# A nanobody against a DUF1805 protein, swap by swap

The target is a DUF1805 domain-containing protein from an unclassified Candidatus Omnitrophota bacterium, and the sequence here may be a single domain of it. The site combines a strand near the N terminus with neighbouring helices and loops.

Target sequence: MFVYRRIKVGEKELDAFRIKLASKSLIVIVGNKGYIMCGYLDMAVADKFKDVAVRVSGVDTISQVLRAKVESCSKNAHRLGIYKGQPITEVIEIIG

Starting nanobody: QVQLVESGGGLVQAGGSLRLSCAASGSISPPDIMGWYRQAPGKQREVVATSLRDGDTFYADSVKGRFTISRDNDKNTVDLQMNNLKPEDTADYYCRAVLFVSDTYLPVYWGQGTQVTVSS

Backbone model:
Amino acid sequence: MFVYRRIKVGEKELDAFRIKLASKSLIVIVGNKGYIMCGYLDMAVADKFKDVAVRVSGVDTISQVLRAKVESCSKNAHRLGIYKGQPITEVIEIIG
Amino acid sequence: QVQLVESGGGLVQAGGSLRLSCAASGSISPPDIMGWYRQAPGKQREVVATSLRDGDTFYADSVKGRFTISRDNDKNTVDLQMNNLKPEDTADYYCRAVLFVSDTYLPVYWGQGTQVTVSS
């Protein structure tokens, strides 16, 4: 199953995607400057590609991602002021 | 629709304490997320502390152990107790609220700010 949503947080509009896999969902929220992904994100790969990448854990819906906090982030995300424990609604202000 | 009004800023000596308060008003339920942010001259605005409606909290590393956020959902207020203040805490402090109106619409509101100056 595939879900697409256009989300608005403050003045920022982003695309959010959810794909139901075997037992968990692949979830991505894509902004202008980077993206937020569920626990399937391999951060070493994101760093290799110099992505602005943010990982959240314990999520299965787009709404849960929006309520989540940063579990980890790429080096380039850190350079933008993103750090572990930061609310995702704040990350969206940065990458949106 | 939502209005945020900060109070409690001022001038304080290093090592001192201040308590900031933010009141939310409007025709809505308590905001899902309320928090404190700050901006020093020439720097980007940064999160200081965040409180969810259920009581979960988050603090920036630079303020952990010195600042405490607290929330009163009945009064729609969020307070920031700032202890052991340092000159680097000098900034304009802003209250922020986020509402989860729907799964796809999360409006964000800001207060006008209150100035905190920490003298050495």

Both chains are numbered sequentially, without an antibody scheme. At the start, the nanobody's CDR3 pairs its backbone with target K8 and G10 and rests side chains on target V9 and L66. Binder D32 and R96 form salt bridges with target R67 and E93, respectively, while CDR2 covers target K69 and the loop from Y83 to P87.

All structures here are computer models, and every effect on binding is predicted by evaluating them, with nothing measured. Each mutant is made from, and compared with, the parent sequence, meaning the best design so far.

## CDR3 and the target helices

The first swap is F100Q, at a CDR3 phenylalanine that lies against target L66 and R67. It is predicted to stabilize the complex, and the mutant becomes the parent sequence. Q100 hydrogen-bonds to target R67, which suggests that an amide suits this charged neighbour better than a ring does.

The framework also engages: binder Q44 bonds to the backbone of target G81, and binder V47 makes a backbone hydrogen bond to target Y83 while leaning on P87. Meanwhile, binder D56 loses its salt bridge to target K69, and binder F58 leaves target Y83 and Q86.

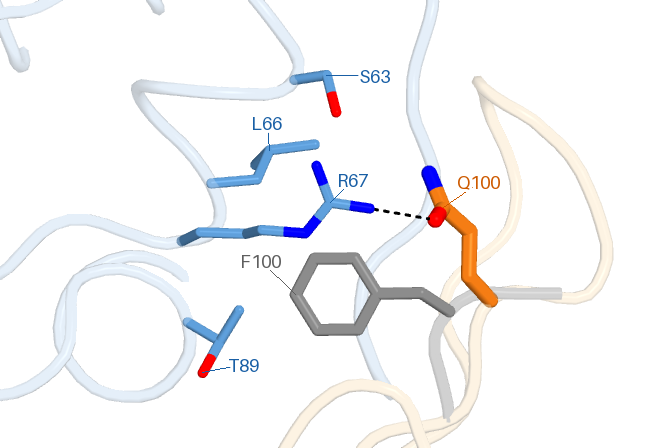
F100Q, with the old side chain in gray, the new one in orange, and target S63, L66, R67 and T89 in blue. The close-ups each come from a single predicted structure, whose polar contacts are dashed; the text goes by what most predictions agree on, which may be fewer bonds.

R96K/V98I changes two residues that sit against target T89. The arginine also hydrogen-bonds to that threonine's backbone and side chain and pairs with target E93. The prediction is a less stable complex. K96 forms salt bridges with target E90 and E93, but the bonds to T89 are gone and I98 only grazes the surface. Charge alone may not replace arginine's hydrogen bonding, although either swap could be responsible.

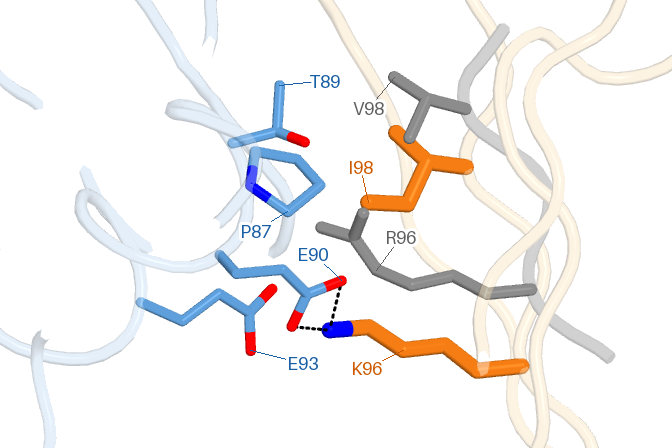
R96K/V98I beside target P87, T89, E90 and E93.

## The target strand and the surrounding loops

In T104I/P107R, the threonine being replaced contacts target R5 and I7 and pairs backbones with K8, while the proline just brushes target G10. The pair is predicted to destabilize the complex severely. No reliable pose emerges, so there are no new contacts to explain why.

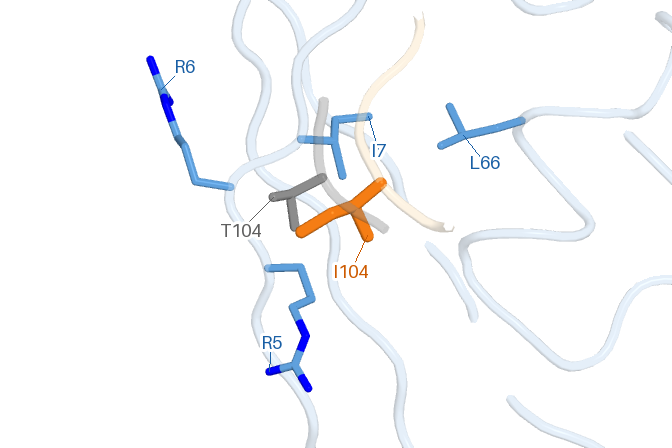
T104I with target R5, R6, I7 and L66.

L52V/P107A alters the same proline along with a CDR2 leucine that scarcely reaches target R67. Again, strong destabilization is predicted. Neither new residue keeps a contact, and the framework loses its hold on target G81 and P87. Such light contacts hardly explain so large a loss, so one or both original residues may help shape their loops.

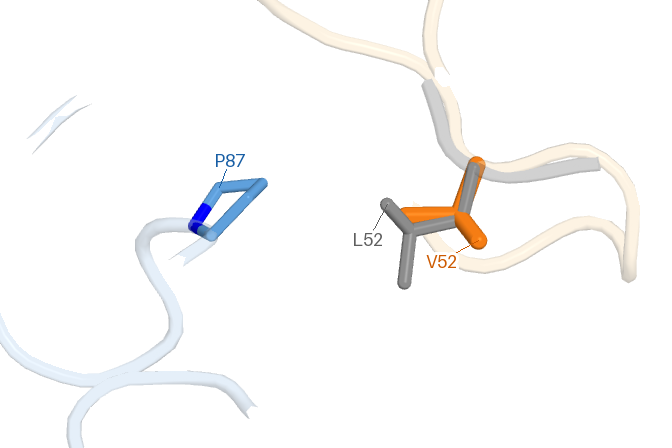
L52V near target P87, with the parent overlaid on the mutant's pose.

I33L/L106F combines a CDR1 position that skims target L66, R67 and T89 with a CDR3 leucine that nestles against target V9 and L66 and pairs its backbone with K8 and G10. The modelled complex is greatly destabilized. F106 keeps the leucine's contacts and L33 meets target P87, but the framework contacts of binder Q44 and V47 disappear. Either swap might have changed how the nanobody sits.

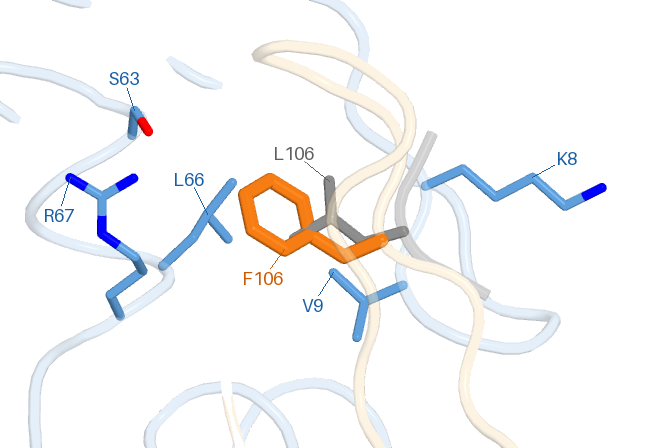
L106F among target K8, V9, S63, L66 and R67.

F58V/T104Y removes a ring that rests on target K69 and adds one where threonine meets target R5 and I7. This mutant is predicted to destabilize the complex. Y104 retains the strand contacts and reaches target I62, but V58 only brushes target G85, and binder Q44 and V47 again let go. Losses around the framework and CDR2 may outweigh the extra packing by the strand.

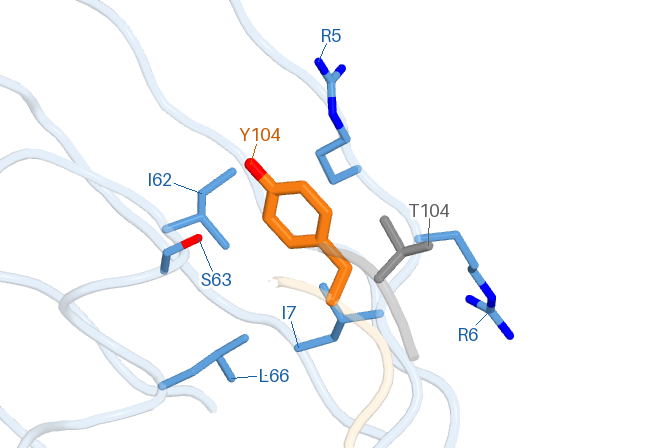
T104Y with target R5, R6, I7, I62, S63 and L66.

D32A/D103E replaces the aspartate paired with target R67 and another that hardly touches target R5. Destabilization is the predicted result. E103 gains a hydrogen bond to target S63, whereas A32 has no lasting contact. The missing salt bridge is the likelier cause, though this mutant does not separate the two swaps.

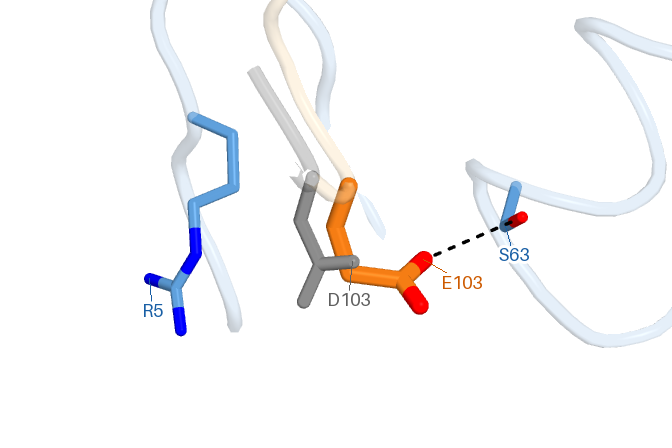
D103E next to target R5 and S63.

## CDR3 along the strand edge

Y105E/L106I changes the tyrosine lying on target K8 and the leucine lying on target V9 and L66. Together they are predicted to destabilize the complex sharply, and the nanobody cannot be placed with confidence. A glutamate near a lysine looks attractive on paper, but there is no dependable evidence that they pair.

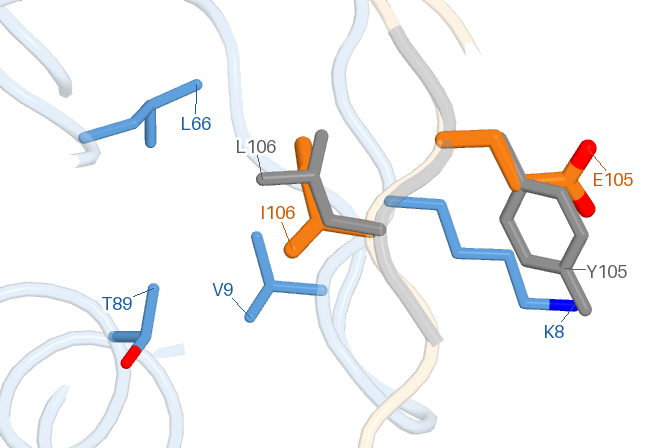
Y105E/L106I with target K8, V9, L66 and T89.

L106A trims that leucine on its own, leaving a methyl group to face target V9 and L66. This is enough for a large predicted destabilization, again without a trustworthy pose. Alanine can make the same backbone bonds, so the strand pairing probably needs support from a substantial side chain on this hydrophobic patch.

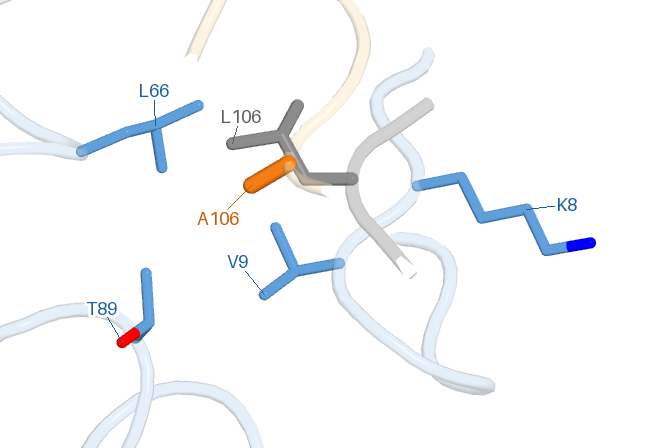
L106A with target K8, V9, L66 and T89.

F58Y/L106I adds a hydroxyl to the ring on target K69 and moves the branch point of the side chain on target V9 and L66. The complex is predicted to be far less stable. The pose shifts, neither new residue holds a contact, and binder D32 parts from target R67. Both mutants containing I106 fare badly, hinting that branching near the backbone fits poorly, although that swap is never tested alone.

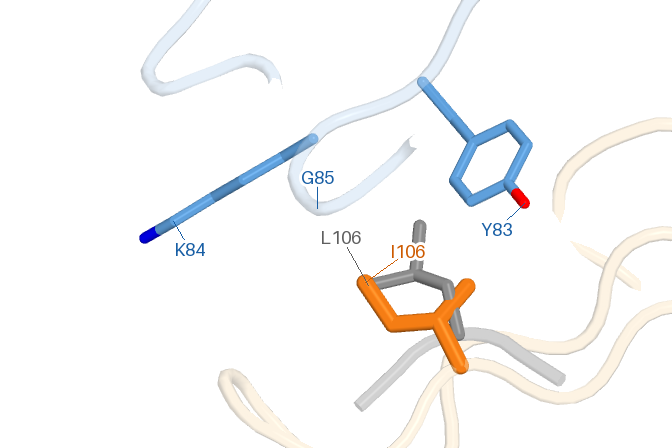
L106I with target Y83, K84 and G85, the parent superimposed on the mutant's pose.

S102G removes a CDR3 side chain that has no consistent contact with the target. The swap is predicted to destabilize the complex markedly, and it leaves the pose uncertain. Contacts do not account for this; glycine may make the loop too flexible to present its neighbours to the strand.

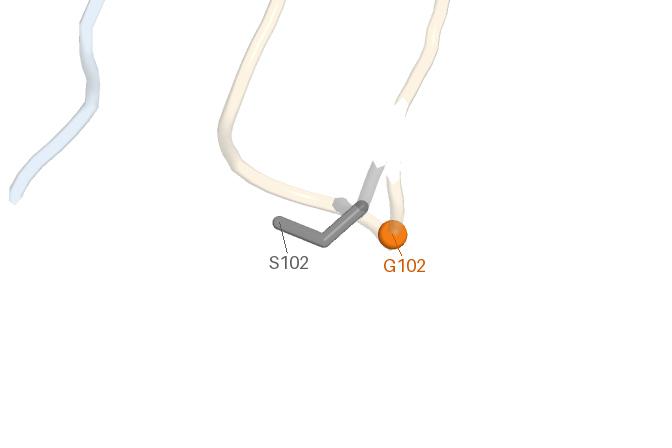
S102G, with no target residue near enough to draw.

Y105T/L106Y takes away the ring on target K8 and introduces one in place of the leucine on target V9 and L66. The combination is predicted to stabilize the complex, and both swaps join F100Q in the parent sequence. T105 only grazes target K8, while Y106 preserves the backbone pairing and the hydrophobic contacts. Tyrosine may fill the patch better, but no new contact explains the gain, and neither swap can take sole credit.

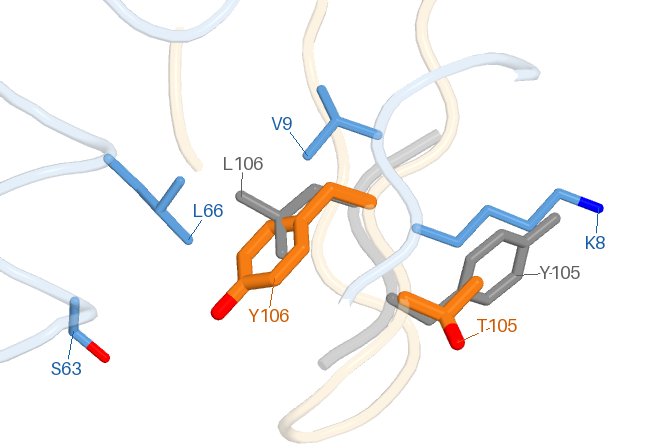
Y105T/L106Y against target K8, V9, S63 and L66.

## The charged residues and the hydrophobic patch

D32N turns the aspartate paired with target R67 into a neutral residue of nearly the same shape. A large destabilization is predicted. N32 makes only glancing contact with the arginine, and binder Q44 and V47 lose their contacts with the target loop. Taken with the earlier alanine mutant, this points to a need for the negative charge.

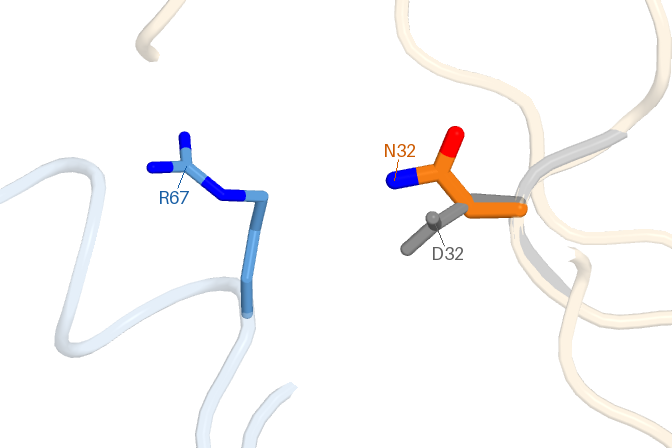
D32N and target R67, with the parent laid over the mutant's pose.

Y106F removes just the hydroxyl from the ring on target V9 and L66. It is predicted to destabilize the complex strongly. F106 keeps the same packing partners and backbone bonds, and elsewhere binder R96 stops resting on target E90. The hydroxyl appears to matter, yet it has no evident hydrogen-bond partner in the parent, so the contacts leave the reason open.

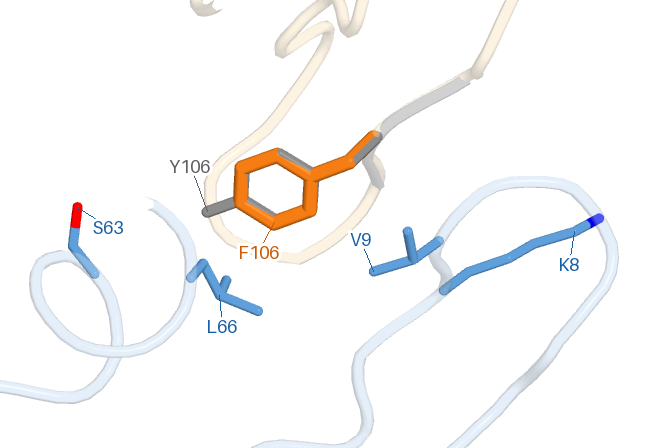
Y106F with target K8, V9, S63 and L66.

R96Y replaces the arginine that bonds to target T89, lies against E90 and pairs with E93. Predicted stability falls steeply. Y96 scarcely reaches target T89, and binder Q100 loses its bond to target R67, although binder Y106 gains one to target S63. As with lysine, the likely problem is that the replacement cannot supply both arginine's charge and its spread of hydrogen bonds.

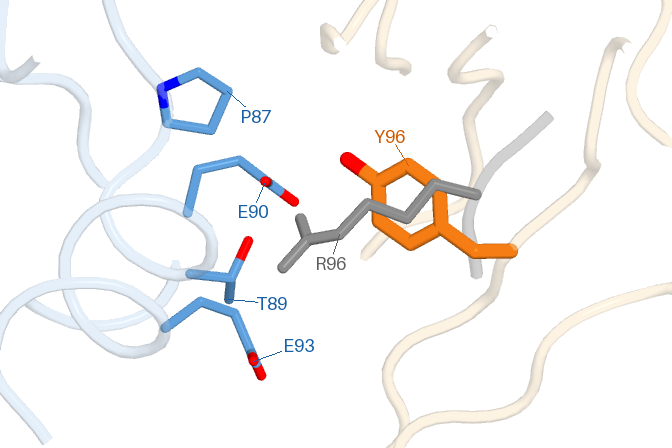
R96Y beside target P87, T89, E90 and E93.

L52M/R53K changes two CDR2 neighbours of target R67: a leucine that now rests on it and an arginine that brings a like charge close. The swaps are predicted to destabilize the complex substantially. M52 lies on target K69 instead, and K53 has no persistent contact. Any relief of repulsion seems insufficient to offset the altered packing, though the two effects cannot be separated.

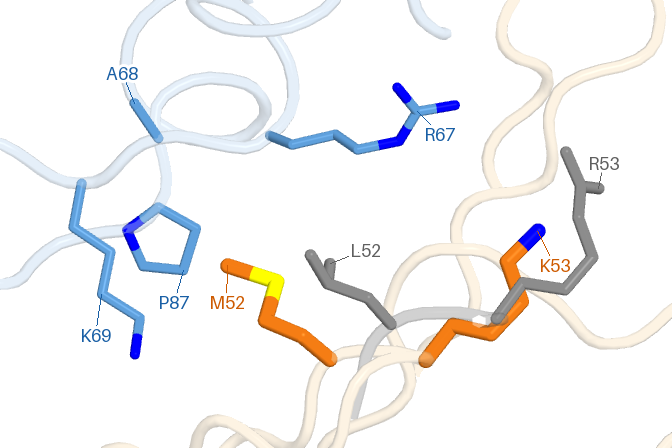
L52M/R53K with target R67, A68, K69 and P87.

T104I/Y106A alters both residues that pair backbones with the target strand, whose side chains meet target R5 and the V9 and L66 patch, respectively. The prediction is a heavily destabilized complex with no reliable pose. This echoes L106A and fits a need for bulk at binder position 106, although I104 may contribute.

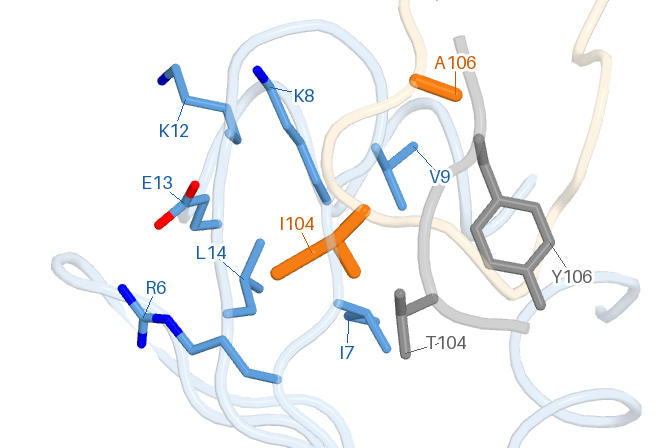
T104I/Y106A placed on the parent's pose, with target R6, I7, K8, V9, K12, E13 and L14.

I33E/T104I puts an acid where isoleucine skims target L66, R67 and T89, and again replaces the threonine on target R5. The mutant is predicted to destabilize the complex. I104 keeps the strand pairing and adds contact with target I7. E33 meets target P87 and bonds to T89, but it also approaches target E90; the pose shifts and binder D32 loses its salt bridge. Repulsion between the acids is a plausible cause.

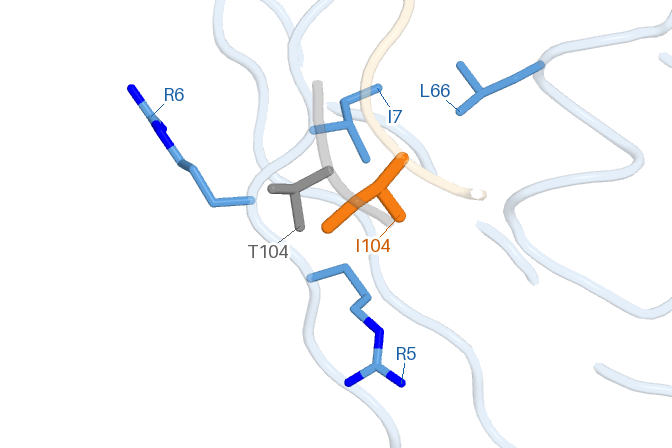
T104I alongside target R5, R6, I7 and L66.

## The whole interface

The best design carries F100Q/Y105T/L106Y. Its modelled interface is confident, and its complex is predicted to be far more stable than the starting one.

Final sequence: QVQLVESGGGLVQAGGSLRLSCAASGSISPPDIMGWYRQAPGKQREVVATSLRDGDTFYADSVKGRFTISRDNDKNTVDLQMNNLKPEDTADYYCRAVLQVSDTTYPVYWGQGTQVTVSS

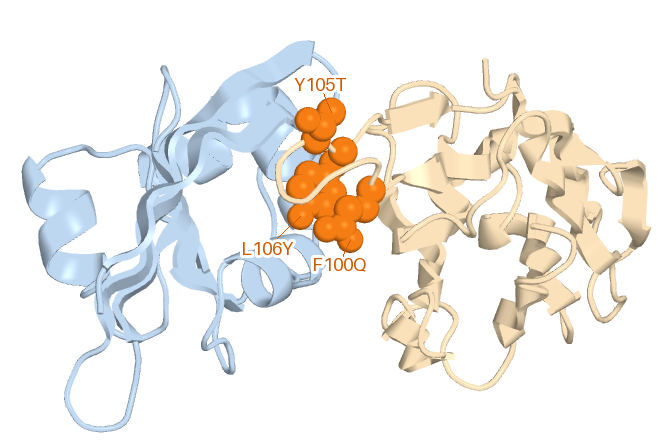
The final complex, with the target in pale blue, the nanobody in pale orange and the side chains changed from the start as orange spheres.

The predictions favor a CDR3 that pairs its backbone with target K8 and G10 through binder positions 104 and 106, with a large side chain at 106 covering target V9 and L66. Tyrosine does best there, alongside threonine at 105. Leucine is workable, while every mutant with alanine, isoleucine or phenylalanine at 106 loses ground.

On the helices, they favor matched polar chemistry: a negative charge at binder position 32 and glutamine at 100 for target R67, and arginine at 96 for target T89 and E93. The framework completes the surface, with binder Y37 on target E90 and binder Q44 and V47 on the target loop from G81 to P87, a pair whose contacts are often lost in poorer mutants.

The models argue against neutralizing binder D32, replacing binder R96 or putting glycine at binder position 102. More tentatively, they discourage placing an acid near target E90 or disturbing binder L52 and P107, since a residue that makes little contact is not necessarily free to change.